# Fitting a minibinder to an EfeO-type cupredoxin-like domain

An isoleucine on a strand of the target, an EfeO-type cupredoxin-like domain-containing protein from Pseudomonadota, sits amid the nonpolar side chains of a 64-residue minibinder. All structures and effects on binding described here are computational predictions, not experimental measurements.

Target sequence: MNRIFPWALASLMVVSSGTVIAETLDPIAQREKIVADANWKETETVTITIEEHSYTPNKIVFKAGKAYKLVLKNEGEKKHYFTAPEFYLAISTRKIEAPNQGEIKAPHVIALEVMPKGTLELYFVPVTKGNYTTYCTIEDHRKQGMEGVLQIE

Starting binder sequence: DENLDFEKAWIPITPPTGISLYIFKEGDKSYLAARKPSGKSKRIQVKNEKASEEDIEKALKKLQ

Computed backbone of the complex, before any changes:
């Protein structure tokens, strides 16, 4: 009796209809719908090269609502972080990939760690407009130049 | 743990703040490990070097 009770699906549909997509989007709470609605066929790739002691480029402008693949390529000799707590709260994350090593569908992070000569790829949709800071949290790397601006417009 | 495998992806996640995630292989099996800043860690087996949200929740729960 009632083997298929898609009440969970019906409940999700009711929650997601209209009231969840109001003017004040929450990219974490509404992550699944925002990611599902995005046009991943037209994903834009943006590359940041990391080394001691810089991000290149160190300012990126993203368009809210558009699907992106951010490539963090560490050409340096040391591991470096891409720490951006406020930026990660302003986006809907689809997944993080390490080419040839794996994929993690983490819904929310505060930092990405890129190993020497390694690459991480962040698939996401920017949501909350604003200017956000990214920086490396190792030793004094931030003061040595490892800081950047991530703008969502 | 500073003895981390250089070839694995590392993703600190929030919440809880500071938990690091690793994907790695041992032989033919793939794992997701979750590690606190204190060094405490737990692992679960995953398929094909991929960790779903469910896998992450399991690893985090096991870490608690």

That isoleucine is target I104, and binder I11, L21, I23, A51 and I56 rest against it. Each step makes one or more substitutions in the binder and is compared with the baseline, the best design up to that point.

## The loop before the first strand

Binder I11 lies against target I96 and I104, so what does I11H do? The calculation strongly disfavors it. The variant has no reliable modelled pose, possibly because a polar ring is a poor partner for these isoleucines.

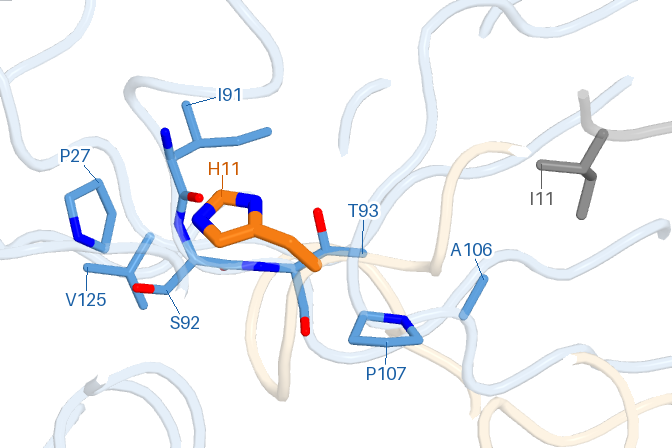
I11H is overlaid on the baseline pose, with the old side chain gray, the new one orange and target residues, including T93, A106 and P107, blue. Only one of the repeated predictions is pictured each time, with dashes for its possible hydrogen bonds; some don't hold up in repeat predictions, and the text doesn't count them.

Does E7H matter, given that binder E7 has no consistent target contact? It does, and is heavily disfavored. The binder can no longer be placed with confidence, a result the starting contacts do not explain.

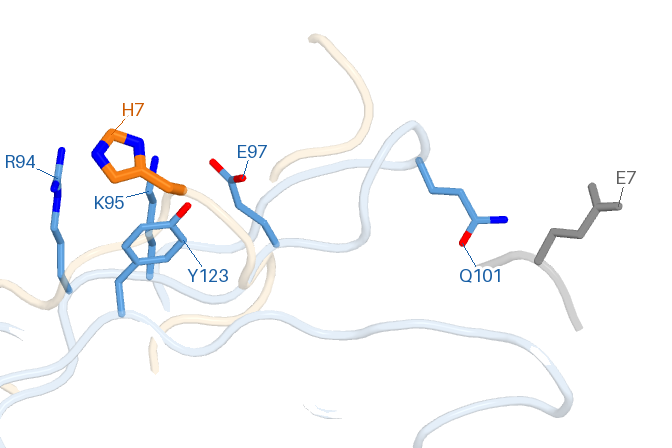
E7H is overlaid on the baseline pose, with target R94, K95 and E97.

Binder W10 only grazes target L120. How does W10K fare? This step is strongly disfavored and yields no dependable pose. An added positive charge may suit the loop poorly.

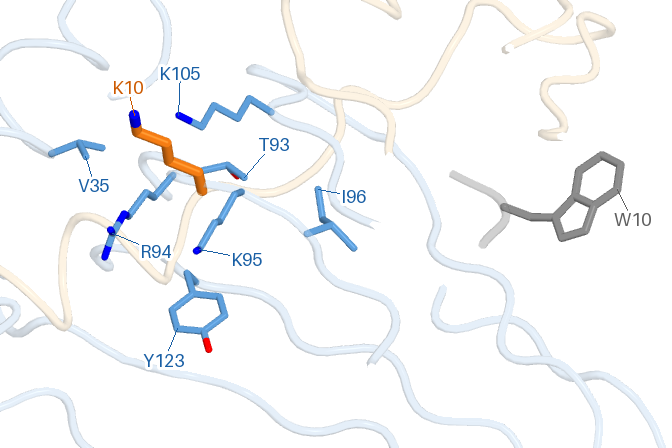
W10K is overlaid on the baseline pose, with target R94, K95 and I96.

What if the same tryptophan is changed by W10H, together with F6L at a loop position with no lasting target contact? The calculation disfavors the pair by a wide margin. Placement is uncertain, and the two effects cannot be separated.

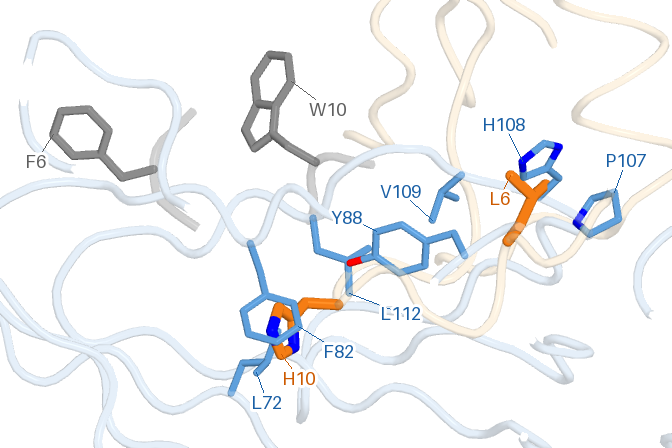
W10H and F6L are overlaid on the baseline pose, with target F82, Y88 and V109.

## The helix, the first strand and nearby loops

In the binder's helix, E53 forms a salt bridge with target R31, touches target P107 and lies near the like charge of target E32. What follows from E53A? It is disfavored, with no trustworthy pose. Losing the salt bridge probably costs more than relieving the repulsion gains.

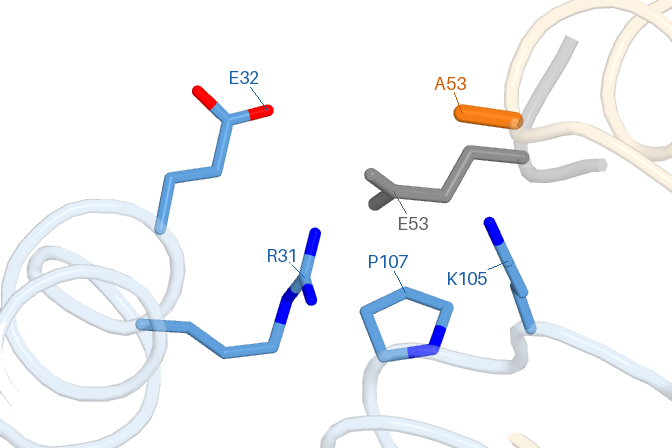
E53A is overlaid on the baseline pose, with target R31, E32 and P107.

On the first strand, binder I13 leans on target V109, so how does I13R compare? Arginine is strongly disfavored. No convincing complex emerges, plausibly because a charge is hard to bury against nonpolar side chains.

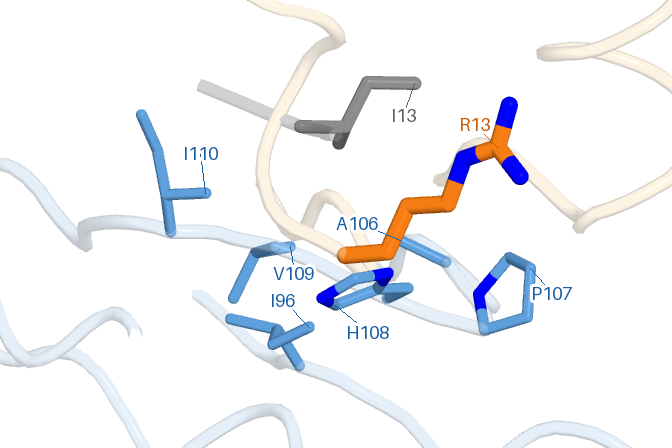
I13R is overlaid on the baseline pose, with target I96, V109 and I110.

Binder loop residue E49 touches target Q101 and shares a backbone hydrogen bond with target E103. What does E49A do? The calculation strongly favors it, and it enters the baseline. Alanine keeps the backbone bond but gives up the contact with target Q101. Removing a negative charge near target E103 may ease repulsion.

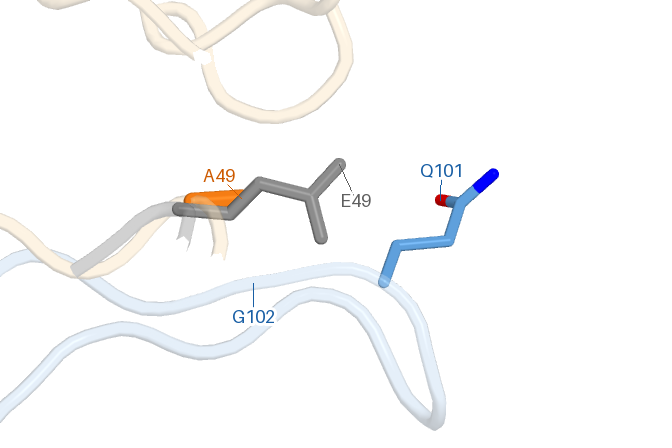
E49A is shown with target Q101 and G102.

In the loop before the first strand, binder A9 just brushes target M115. Does A9V change anything? The result is about level, so A9 stays. Valine finds no steady partner and binder I11 loses contact with target E97, suggesting that the extra bulk adds nothing useful.

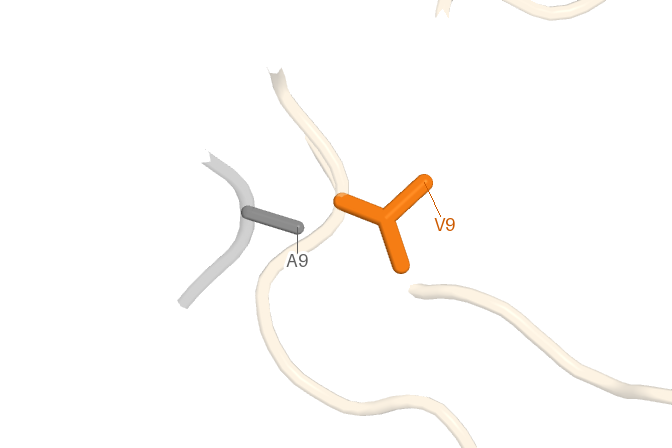
A9V is shown, with no target residue near enough to draw.

Binder I13 now meets target I104, V109 and L112, while binder loop residue A51 touches target I104 and forms backbone hydrogen bonds with target E103 and K105. What comes of I13G with A51V? Together they are heavily disfavored, leaving the pose unresolved. Glycine may leave a cavity, or valine may crowd the paired backbones.

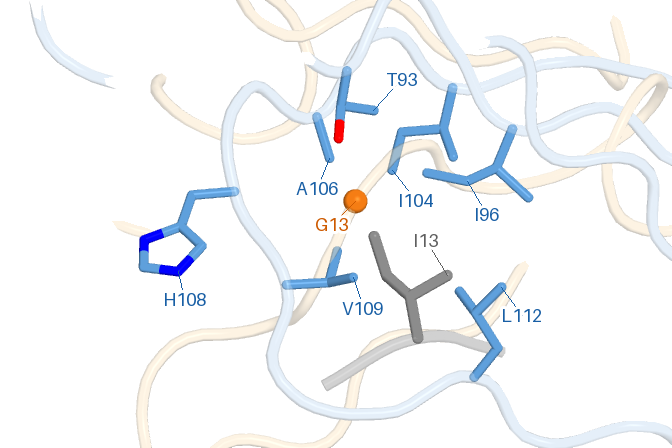
I13G is overlaid on the baseline pose, with target I104, V109 and L112.

In this baseline, binder W10 rests on target Q101, and I56 in the binder's helix covers target I104 and A106. How do W10S and I56Q fare together? The calculation strongly disfavors them and settles on no reliable pose. A polar amide on that hydrophobic surface is a plausible cause, though serine may contribute.

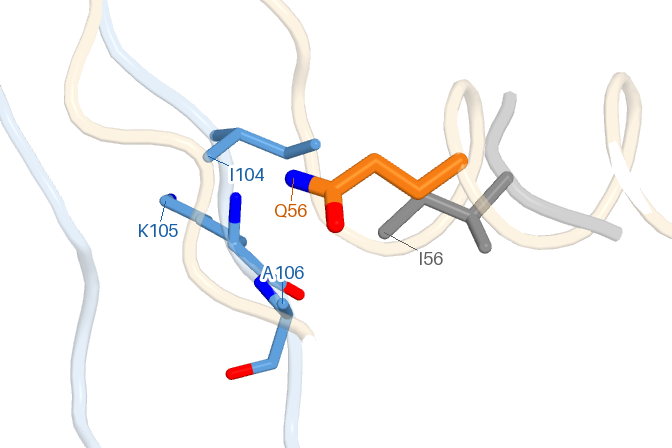
I56Q is overlaid on the baseline pose, with target I104, K105 and A106.

What happens when I13Y puts an aromatic ring where isoleucine meets target I104, V109 and L112? It is sharply disfavored, and the binder's placement becomes doubtful. Tyrosine is probably too large for the space, or its hydroxyl too polar.

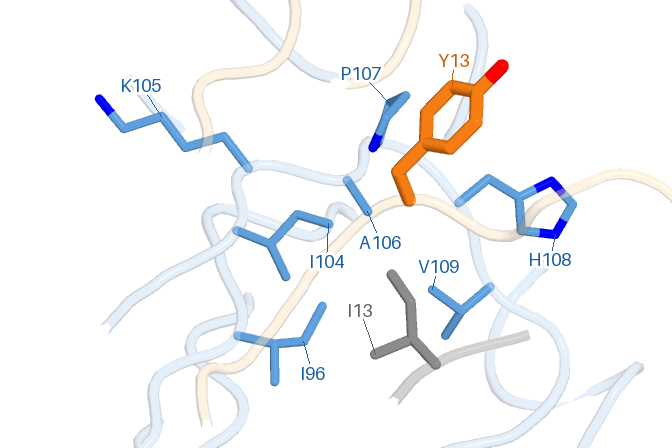
I13Y is overlaid on the baseline pose, with target I96, I104 and V109.

Further along the strand, binder P15 skims target H108, V109 and I110. What is the effect of P15L? Leucine is favored by the calculation and joins A49 in the baseline. It touches the same residues just as lightly, so contacts do not explain the gain. Freedom from proline's backbone constraint may help the strand.

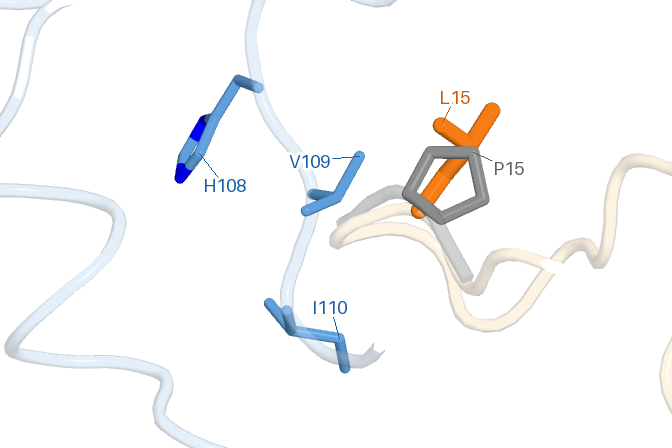
P15L is shown with target H108, V109 and I110.

Binder A51 sits against target I104, its backbone bonded to target E103 and K105. How does A51R compare? It is strongly disfavored, with no credible pose. A long, charged side chain may not fit where the chains run so close.

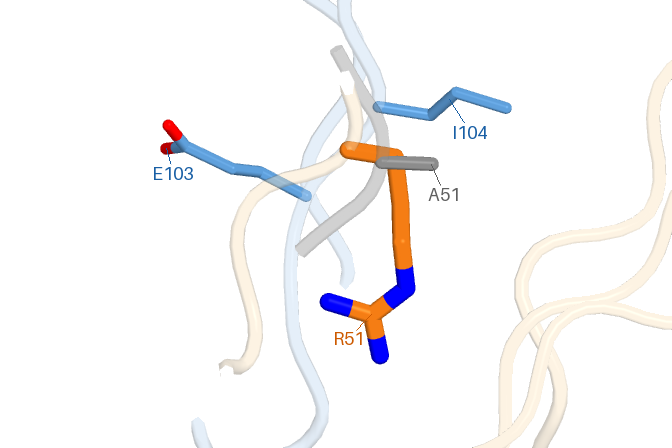
A51R is shown with target E103 and I104.

Binder L15 lightly touches target H108, V109 and I110, and binder E53 pairs with target R31 near target E32. What do L15Q and E53R do together? The calculation disfavors them by a large margin. Binder R53 forms a salt bridge with target E32 and meets target I28 and P107, while binder Q15 adds only a faint contact with target A106. Arginine may sit badly near target R31, or glutamine may serve the strand less well. A new salt bridge does not guarantee a predicted gain.

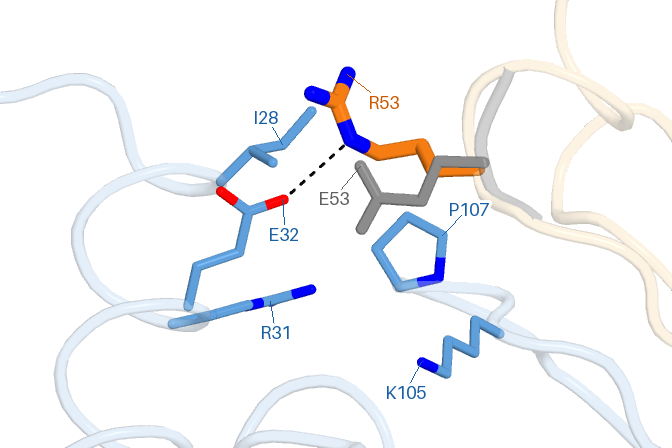
E53R is shown with target I28, R31, E32 and P107.

## The hydrophobic patch and the backbone bonds around it

With binder W10 on target Q101 and binder I13 among target I104, V109 and L112, what comes of W10A plus I13L? The pair is favored and is carried into the baseline. Binder A10 still touches target Q101, and binder L13 keeps isoleucine's partners while also reaching target I96. Elsewhere, binder I11 gains contact with target I104, binder K25 hydrogen-bonds to the backbone of target N100, and binder E53 leaves target P107. Leucine may fill the patch better, or alanine may let the loop settle, but neither is tested alone.

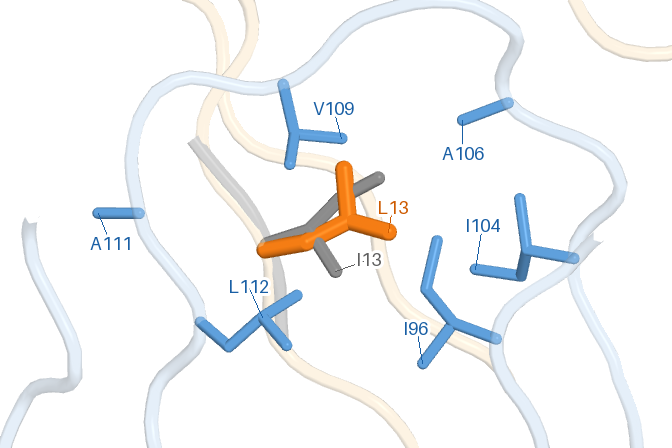
I13L is shown with target I96, I104, V109 and L112.

Binder loop residue P12 lies against target E113 and M115, with a backbone hydrogen bond to the former, whereas E54 in the binder's helix has no regular target partner. How do P12A and E54A fare? The calculation has no clear preference, and the baseline stands. Binder A12 keeps its hold on target E113 but not target M115, and binder A54 finds no steady contact. Binder L13 also loses target I96 and L112, and binder I23 loses target I104, at little apparent cost.

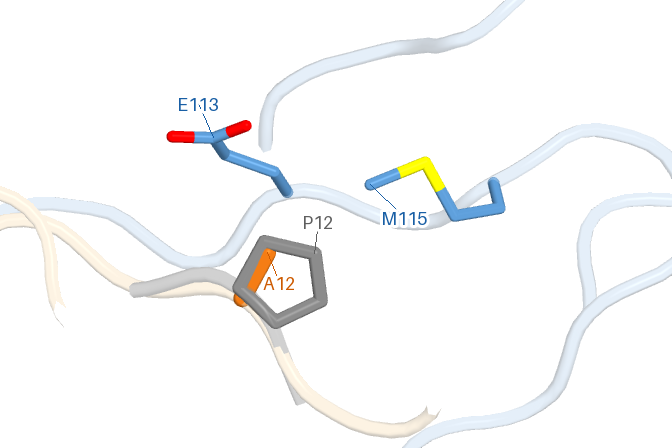
P12A, from the paired substitution, is shown with target E113 and M115.

Binder L13 nestles among target I96, I104, V109 and L112, while binder L15 grazes target H108, V109 and I110. What about L13Q with L15W? This combination is heavily disfavored and cannot be placed reliably. Burying a polar glutamine is a likely problem, although the bulky tryptophan could share the blame.

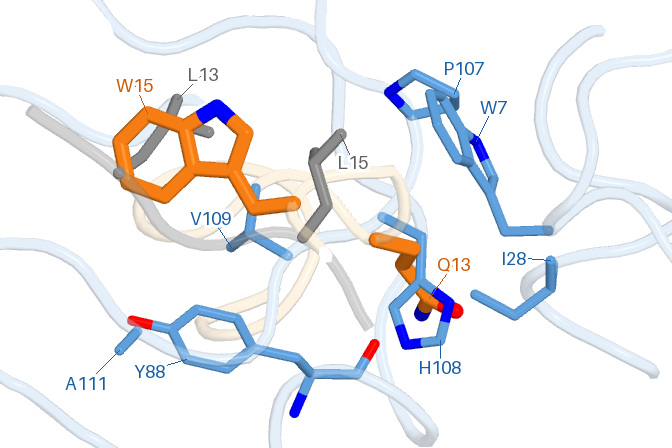
L15W and L13Q are overlaid on the baseline pose, with target H108, V109 and A111.

What does A51L do where alanine touches target I104 and bonds to the backbone of target E103 and K105? The calculation strongly disfavors it. Leucine keeps those interactions, but binder L13 loses target I96 and L112, and binder L21 loses target I104. The larger side chain may push its neighbors out of place, consistent with the results for arginine and, less directly, valine.

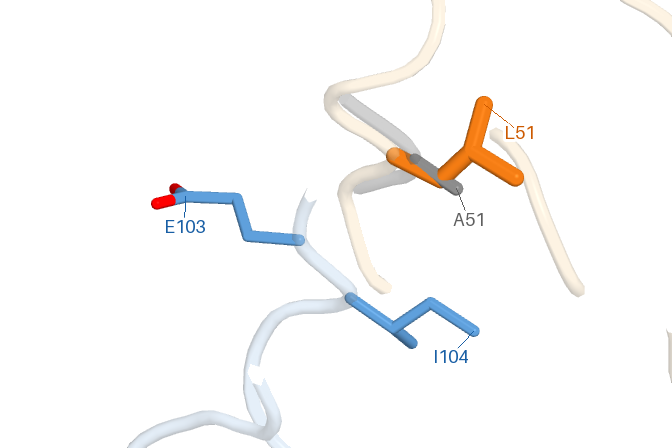
A51L is shown with target E103 and I104.

How does P12A fare alone, replacing the proline that rests on target E113 and M115? It is neither clearly favored nor disfavored, so proline stays. The backbone bond to target E113 survives, while the contact with target M115 goes. Binder L13 loses target I96 and L112, binder K25 loses its bond to target N100, and binder E53 regains target P107. The backbone at this position seems to matter more than the ring.

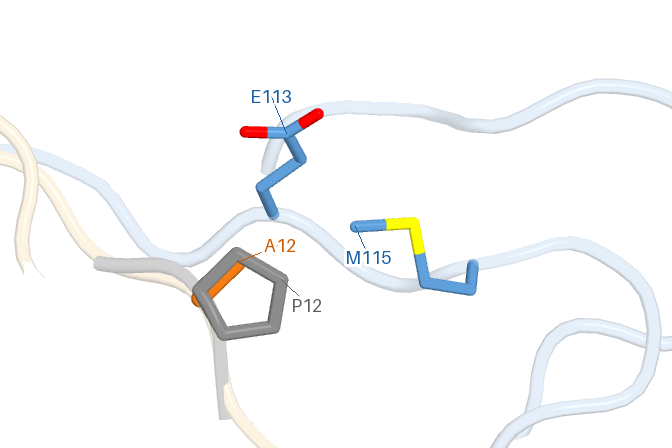
P12A alone is shown with target E113 and M115.

## The whole interface

The best design overall carries W10A, I13L, P15L and E49A. The calculation strongly favors it over the start and models its interface with confidence.

Final binder sequence: DENLDFEKAAIPLTLPTGISLYIFKEGDKSYLAARKPSGKSKRIQVKNAKASEEDIEKALKKLQ

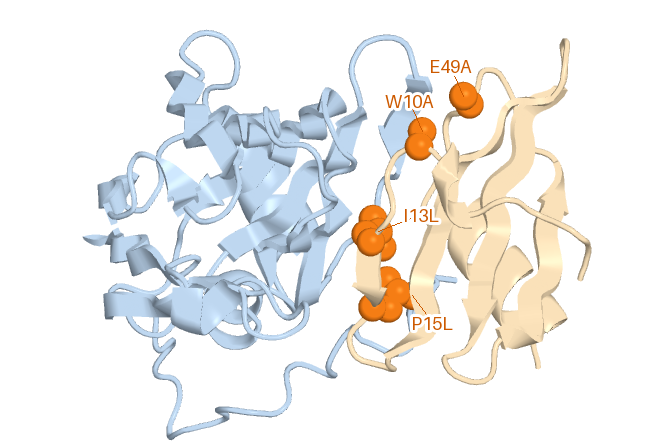
The final complex is shown with the target pale blue, the binder pale orange and side chains that differ from the start as orange spheres.

The predictions favor a binder that covers target I104 and its nonpolar neighbors with aliphatic side chains, here binder I11, L13, L21, I23 and I56. Backbone hydrogen bonds frame this patch, joining binder P12 to target E113, binder T14 to target I110 and A111, binder A49 to target E103, and binder A51 to target E103 and K105.

On the binder, the calculation prefers alanine to glutamate at 49, leucine to proline at 15, and alanine to every larger residue tried at 51. It also favors keeping binder E53 opposite target R31, and binder E7, which pairs with target K79 in the final model. Binder positions 9 and 12 tolerate the small nonpolar replacements tried, and position 10 accepts alanine alongside I13L. For predicted binding, the things to avoid in the binder are histidine at 7 or 11, lysine at 10, charged or oversized side chains at 13, and added bulk at 51.